Our target is KorC, a subunit of 2-oxoglutarate synthase from Methanothermobacter marburgensis.

Here is its sequence: MRKEIRIAGFGGQGVILAGIVLGKAASLYDGLYAVQTQSYGPEARGGASRAEVVISDEEIDYPKVQSPDILVAMSHQALLTYMDDLKAGGTLIVDPDMVIENEIQDFVEERNISYFRAPATRTAEEKVGITIVANMVMIGALTEATGVVSVRAAEEAIKNSVPPGTEEKNIMAFQAGRELIMEGQK

And here is the starting minibinder: NDGLSLEEQIELKMKQHEPQLHDPNAIVEIEIENPDTGTGAIYTFFKPSPERVRRLLIKGLEILFQ

This is the structural model for those sequences.
Amino acid sequence: MRKEIRIAGFGGQGVILAGIVLGKAASLYDGLYAVQTQSYGPEARGGASRAEVVISDEEIDYPKVQSPDILVAMSHQALLTYMDDLKAGGTLIVDPDMVIENEIQDFVEERNISYFRAPATRTAEEKVGITIVANMVMIGALTEATGVVSVRAAEEAIKNSVPPGTEEKNIMAFQAGRELIMEGQK
Amino acid sequence: NDGLSLEEQIELKMKQHEPQLHDPNAIVEIEIENPDTGTGAIYTFFKPSPERVRRLLIKGLEILFQ
Repeated sequence: MRKEIRIAGFGGQGVILAGIVLGKAASLYDGLYAVQTQSYGPEARGGASRAEVVISDEEIDYPKVQSPDILVAMSHQALLTYMDDLKAGGTLIVDPDMVIENEIQDFVEERNISYFRAPATRTAEEKVGITIVANMVMIGALTEATGVVSVRAAEEAIKNSVPPGTEEKNIMAFQAGRELIMEGQK
Repeated sequence: NDGLSLEEQIELKMKQHEPQLHDPNAIVEIEIENPDTGTGAIYTFFKPSPERVRRLLIKGLEILFQ
């Protein structure tokens, strides 16, 4: 099984850290294979920073995300830029405070998308007190919604990836993101 | 680079990242670029090995030079 993941719309360092957490969780703690890719240059689509991660239970032979199984969009520009690449039957997770949802409803129905709303920026501020950890809230939502990595693997990867001294706040953010999905927030 | 085959470019990249390629806990970032177009990619390898990294870099260069 191969899963292609695109995470877009955070600031560049936030999106890169999110991809590293997923790759570490898969490869170091869940016994899977992972590779992250960041592309640049003339064929890069405009304005929205992104990280792309391939996760597989087999050795990876093709490192590029072609048609994501999972899209996380943290800005309206990222959503518009990338939503058409999302595989039919795939998973879309958005921060509803950062996108205009009117354009999503027909897309979700027509392509049979599993659609999740995770107000990650608001949750980071309200639950943790800082908005910079919104990426970890979204990793929590992604983990709970899709199970692409285990909760334990994601927690170990977070502890091993975030700046020293910030581990507990980033874990709080991750768990708050899981709660957004478990509680069926829509 | 000037006059290097794809295989030579890959071997140079791999040499630049030894011994990290043999550390199963390492995270290795390798950048490849098509200098004619300025298009490039950064690959992050988790639990690297020389064989895995070489295989994926070959594919990455094929993508960039198409």

Every structure and change in binding that follows was predicted by computer, not observed in an experiment.

The first variant combined A41Q, T44S, K47N and R55M, and basically pushed predicted binding downward. The binder's Arg55 had formed salt bridges with target Glu59 and Asp61, which uncharged methionine could not keep. Its Asn47 also lost lysine's packing against target Ser27 and Leu28. Either loss may have outweighed the new packing from binder Gln41.

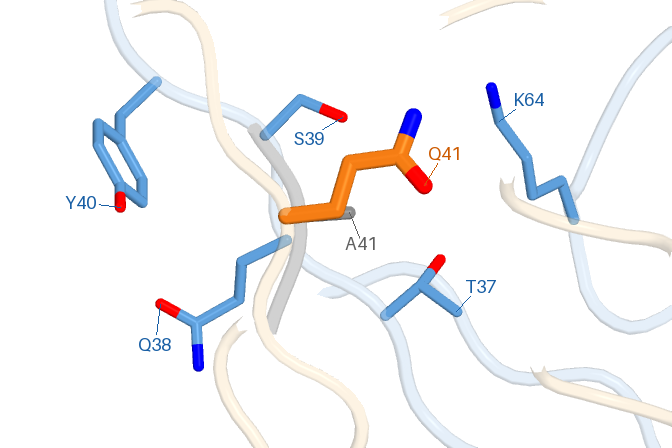
A41Q near target Ser39 and Lys64, with the old side chain in gray, the new in orange and target residues in blue. Only one of the repeated predictions is pictured each time, with dashes for its possible hydrogen bonds; some don't hold up in repeat predictions, and the text doesn't count them.

For the T39R and R52V variant, predicted affinity stayed about level with the start, which remained the best design so far. Binder position 39 only grazed the target either way. Valine at 52 gave up a salt bridge to target Glu59 and packing on Tyr33, so those contacts were perhaps dispensable, or offset by gains elsewhere.

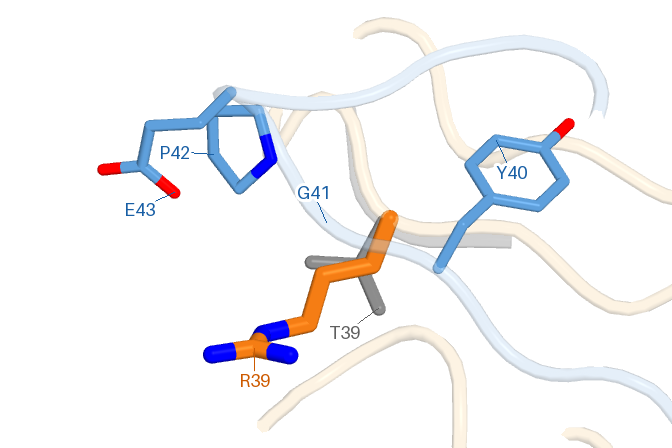
T39R beside the target loop from Tyr40 to Glu43.

T44V with I63F probably impaired binding severely, by the prediction, and the binder could not be placed reliably. Its Thr44 had paired backbones with target Gln36, while its Ile63 had rested against target Tyr62, Pro63 and Lys64. A phenylalanine ring might have crowded that loop, but we cannot separate the substitutions.

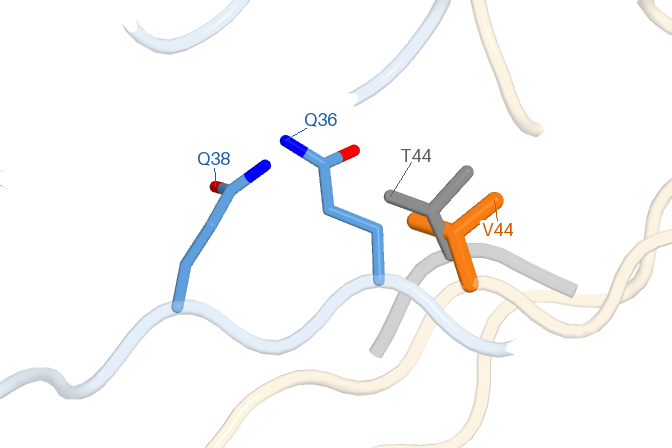
T44V with target Gln36 and Gln38.

For E31K with K47M, the computation gave slightly tighter binding. Binder Lys31 lost a hydrogen bond to target Tyr40 but still lay against it, and methionine's flexible chain at 47 covered target Ser27 and Leu28 as lysine had. New packing between binder Ile42 and target Gln38 may have helped. Both substitutions were carried forward.

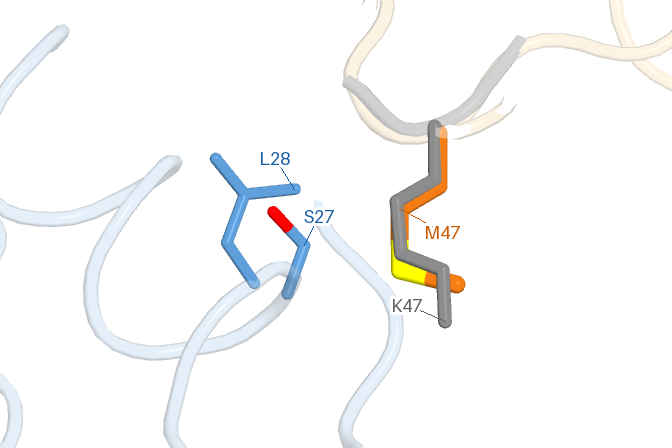
K47M with target Ser27 and Leu28.

Together, G40M, T44E, F46W and L56F pushed predicted binding far downward, leaving no trustworthy pose. Binder Gly40 and Thr44 had hydrogen-bonded to the target's backbone, Phe46 had nestled between a target helix and strand, and Leu56 had met the target loop around Pro63. With so much disturbed, no single substitution could be blamed.

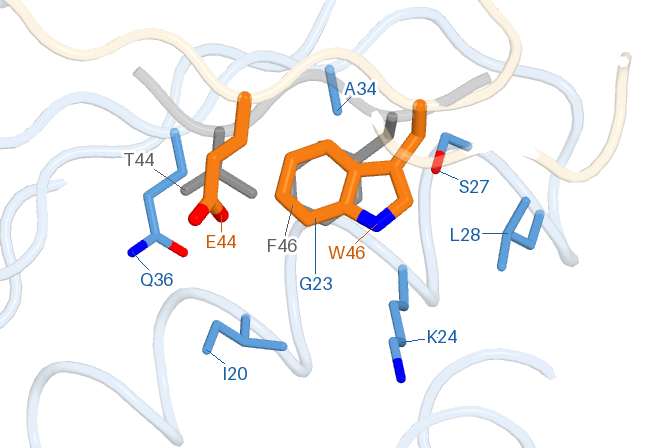
F46W and T44E with target Ile20, Gly23, Lys24 and Gln36.

For the K31D and I32L variant, modelled affinity held roughly level with the best design so far. The binder's Asp31 restored the hydrogen bond to target Tyr40, and its position 32 still hardly reached that residue. Some packing slipped elsewhere, and neither substitution was kept.

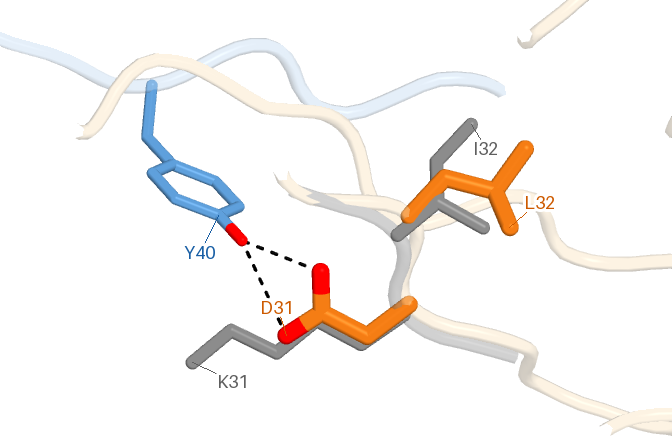
K31D and I32L with target Tyr40.

E33M with F46V was predicted to impair binding greatly. Binder Phe46 had spanned target Ile20, Gly23 and Lys24 on the helix and Ala34, Val35 and Gln36 on the strand. Valine no longer reached Ile20, Val35 or Gln36, suggesting an underfilled groove. Binder Met33 also lost a hydrogen bond to target Tyr40, so the cost may have been shared.

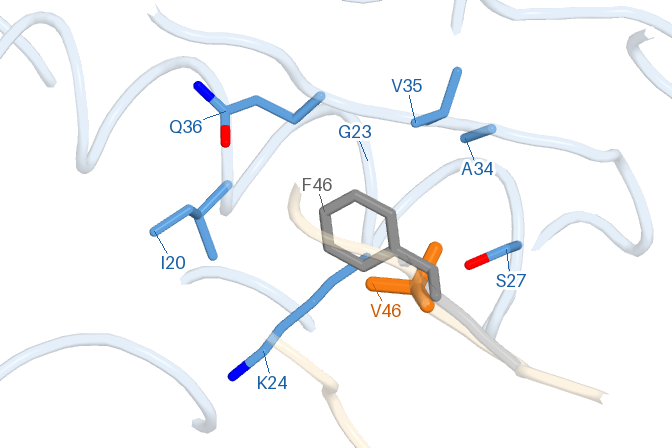
F46V among target Ile20, Gly23, Lys24, Ala34, Val35 and Gln36.

Much weaker binding was computed for P24M, G40L, F46V and L56D, with no dependable structure to inspect. Binder Pro24 had been peripheral, but the other substitutions added bulk to the pairing strand, removed the ring at 46 and put a negative charge where leucine had touched target Asp61. Any of those could have hurt.

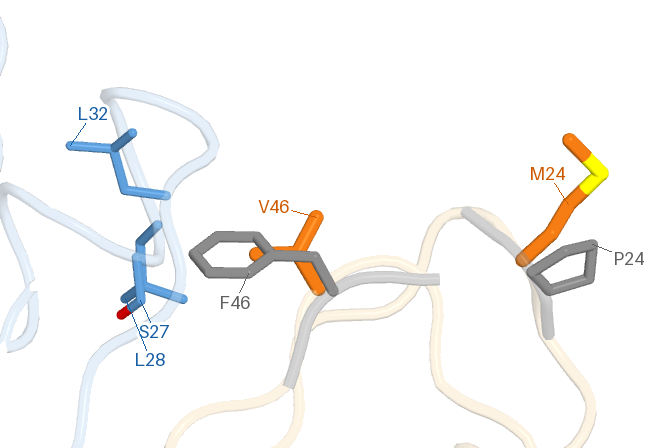
F46V and P24M near target Ser27, Leu28 and Leu32, with the old binder laid onto the new pose.

Basically, I27V, K31D, T39K and M47R nudged predicted binding slightly upward. Binder Val27 kept its contact with target Lys24, and aspartate at 31 hydrogen-bonded to target Tyr40. The longer, positive lysine at 39 reached target Glu43, while arginine at 47 added a hydrogen bond to the backbone of target Ser27. Small gains may have added up, and all four substitutions were kept.

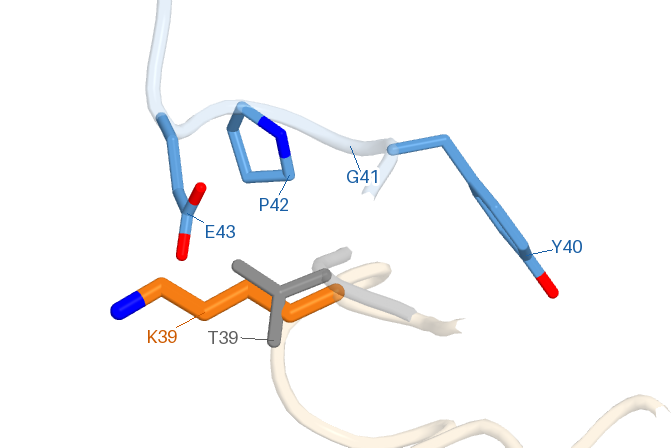
T39K with target Tyr40, Gly41, Pro42 and Glu43.

With I32L and L61A, computed affinity stayed about level with the new best design so far, which was retained. Neither binder position engaged the target much. Elsewhere, binder Glu33 gained contacts with target Tyr40 while binder Arg55 lost its salt bridges, changes that may have cancelled.

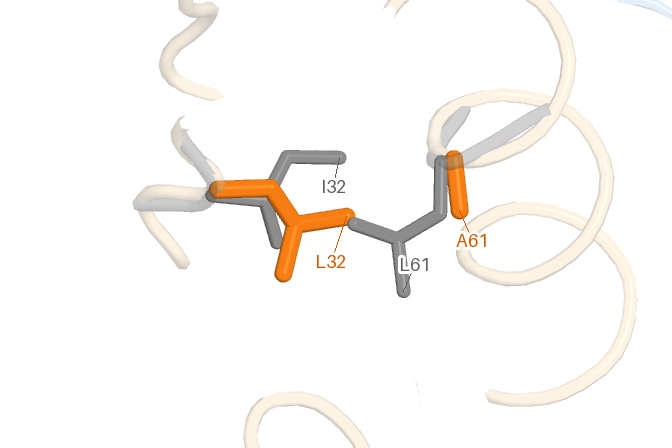
I32L and L61A, with no target residue close enough to draw.

I42T, Y43L, F46W and R47K probably impaired binding, according to the model. Tryptophan at 46 touched more of the target, but leucine at 43 lost target Thr37, and binder Val27 and Asp31 lost their partners. Perhaps the larger ring shifted the fit, or perhaps the missing tyrosine mattered more.

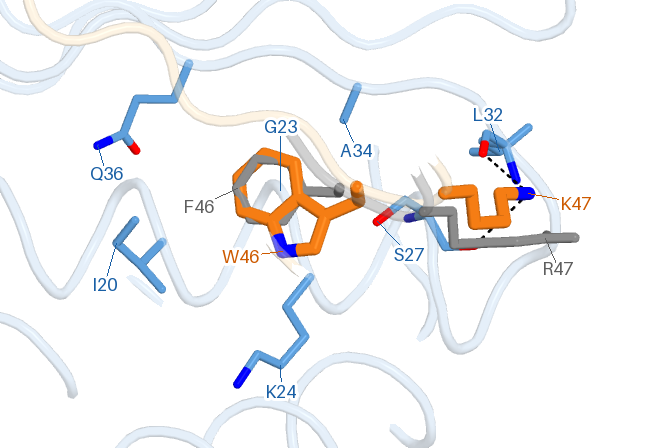
F46W and R47K with target Ile20, Lys24, Ser27, Leu32 and Ala34.

For D31E with R47N, the computation gave essentially unaltered binding, and the pair was set aside. Either acid at binder position 31 could hydrogen-bond to target Tyr40. The short asparagine at 47 largely withdrew from target Ser27 and Leu28, which suggests that the same residue was not the main trouble in our first variant.

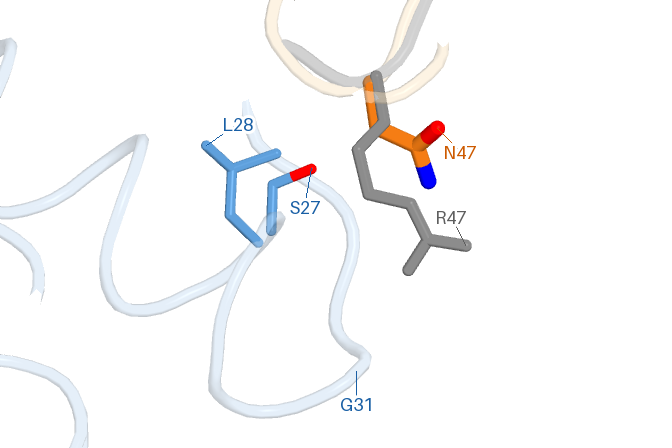
R47N with target Ser27, Leu28 and Gly31.

K39M with Y43N moved predicted binding downward. Methionine at 39 still lay against target Glu43. The binder's Tyr43, though, had bridged target Thr37 and Pro63, and asparagine offered only a hydrogen bond to Thr37. Aromatic rings sit well against proline, so lost packing is a plausible cause, although the charge at 39 went too.

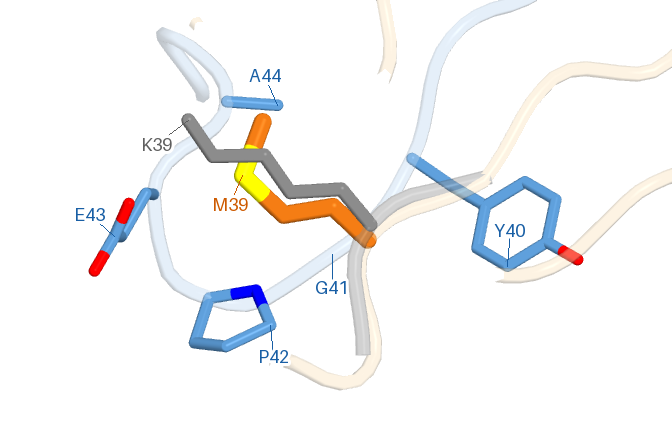
K39M beside the target stretch from Tyr40 to Ala44.

For the I32L and R47K variant, expected affinity hardly moved, and nothing was carried forward. Binder Lys47, long and positive like arginine, preserved both the hydrogen bond to target Ser27 and the packing on Ser27 and Leu28. Binder Leu32 remained at the fringe.

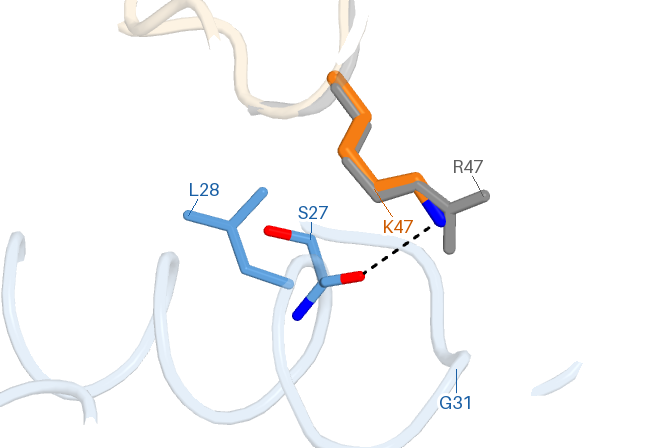
R47K with target Ser27, Leu28 and Gly31.

G38Y with G40N was predicted to impair binding. The binder's new Tyr38 leaned on target Pro42, but its Asn40 lost the backbone hydrogen bond that glycine had made with target Tyr40. Having no side chain may be what let the backbones approach, though position 40 was never changed alone.

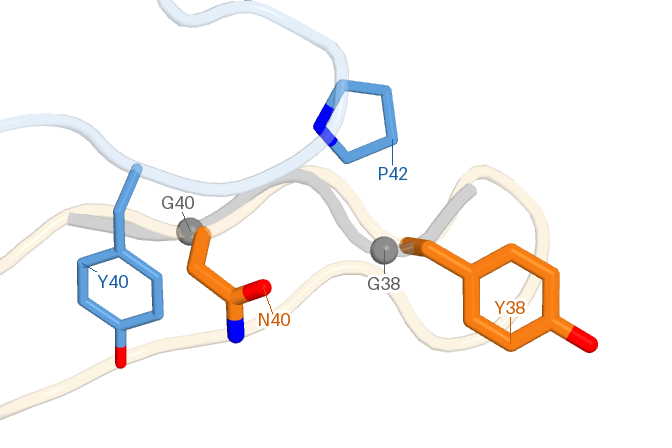
G40N and G38Y with target Tyr40 and Pro42.

Roughly unchanged binding was computed for T44F with R52E, so neither was kept. Binder Phe44 held the backbone pairing with target Gln36 and added packing there and on Ile16 and Ile20. Reversing the charge at 52 removed the salt bridge to target Glu59. The effects may have balanced, or both may have been small.

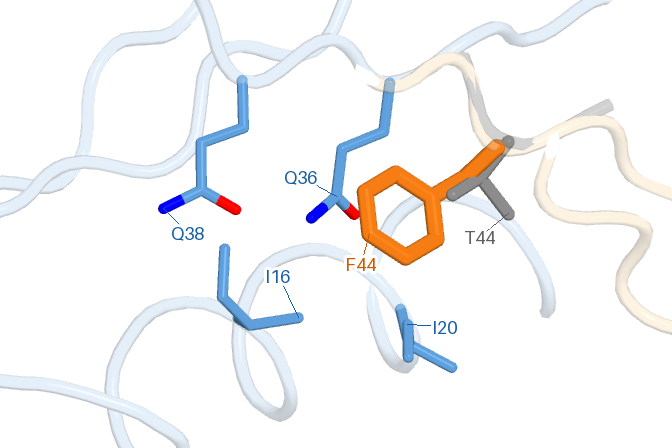
T44F with target Ile16, Ile20, Gln36 and Gln38.

Basically, I42V with R52E pushed predicted binding nowhere, and the best design so far stood. The smaller binder Val42 lost its packing on target Gln38 but kept their backbone hydrogen bond. Once again, the salt bridge from binder position 52 looked dispensable.

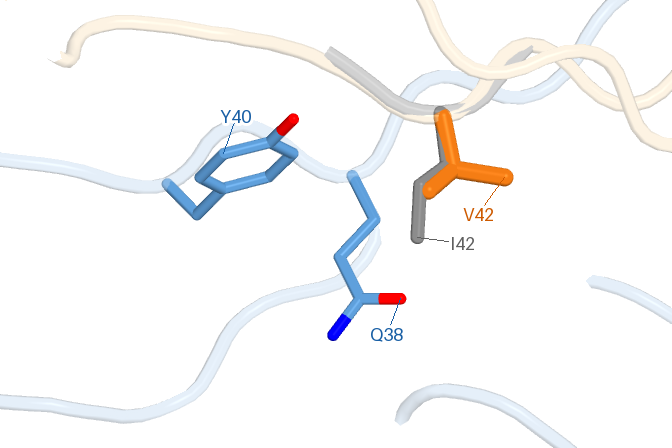
I42V with target Gln38 and Tyr40.

For the I32L and F65R variant, predicted affinity rose, and both substitutions were kept. Binder Leu32 only brushed target Tyr40, and position 65 had no consistent target contact before or after. Binder Glu33 gained a hydrogen bond and packing with target Tyr40, but it had done so earlier without a net benefit. Since the other variants containing I32L were level, F65R is the likelier contributor, though the contacts do not explain why.

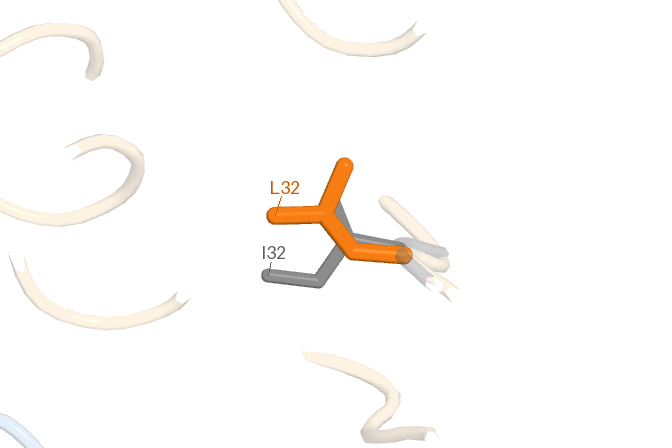
I32L, with no target residue close enough to draw.

That variant was the best overall. It carried I27V, E31D, I32L, T39K, K47R and F65R relative to the start, and was predicted to bind far better, with a confidently modelled interface.

Here is its sequence: NDGLSLEEQIELKMKQHEPQLHDPNAVVEIDLENPDTGKGAIYTFFRPSPERVRRLLIKGLEILRQ

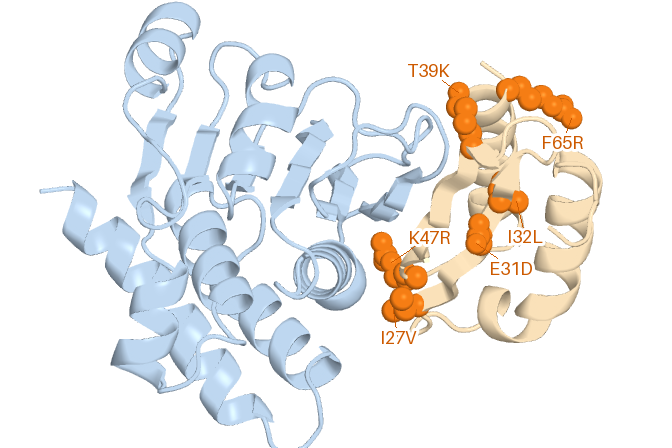
The final complex, with the target pale blue, the binder pale orange and side chains that differ from the start as orange spheres.

So what does this target want from a binder? The predictions favored a strand whose positions 40, 42 and 44 pair backbones with target Tyr40, Gln38 and Gln36. They favored glycine at 40, tyrosine at 43 across target Thr37 and Pro63, and phenylalanine at 46 between the target's helix and strand. Alongside, the best design kept hydrophobic Leu56 and Ile63 against the target loop around Pro63, and positive Arg55 near that loop's acids. Acids at binder positions 31 and 33 suited target Tyr40, while binder positions 47 and 52 tolerated quite different side chains.

The predictions argued against adding a side chain at binder position 40, removing the ring at 43, shrinking or enlarging the one at 46, or disturbing 55, 56 and 63. Each of those warnings came from substitutions made in combination, so treat them as inferences to test one at a time.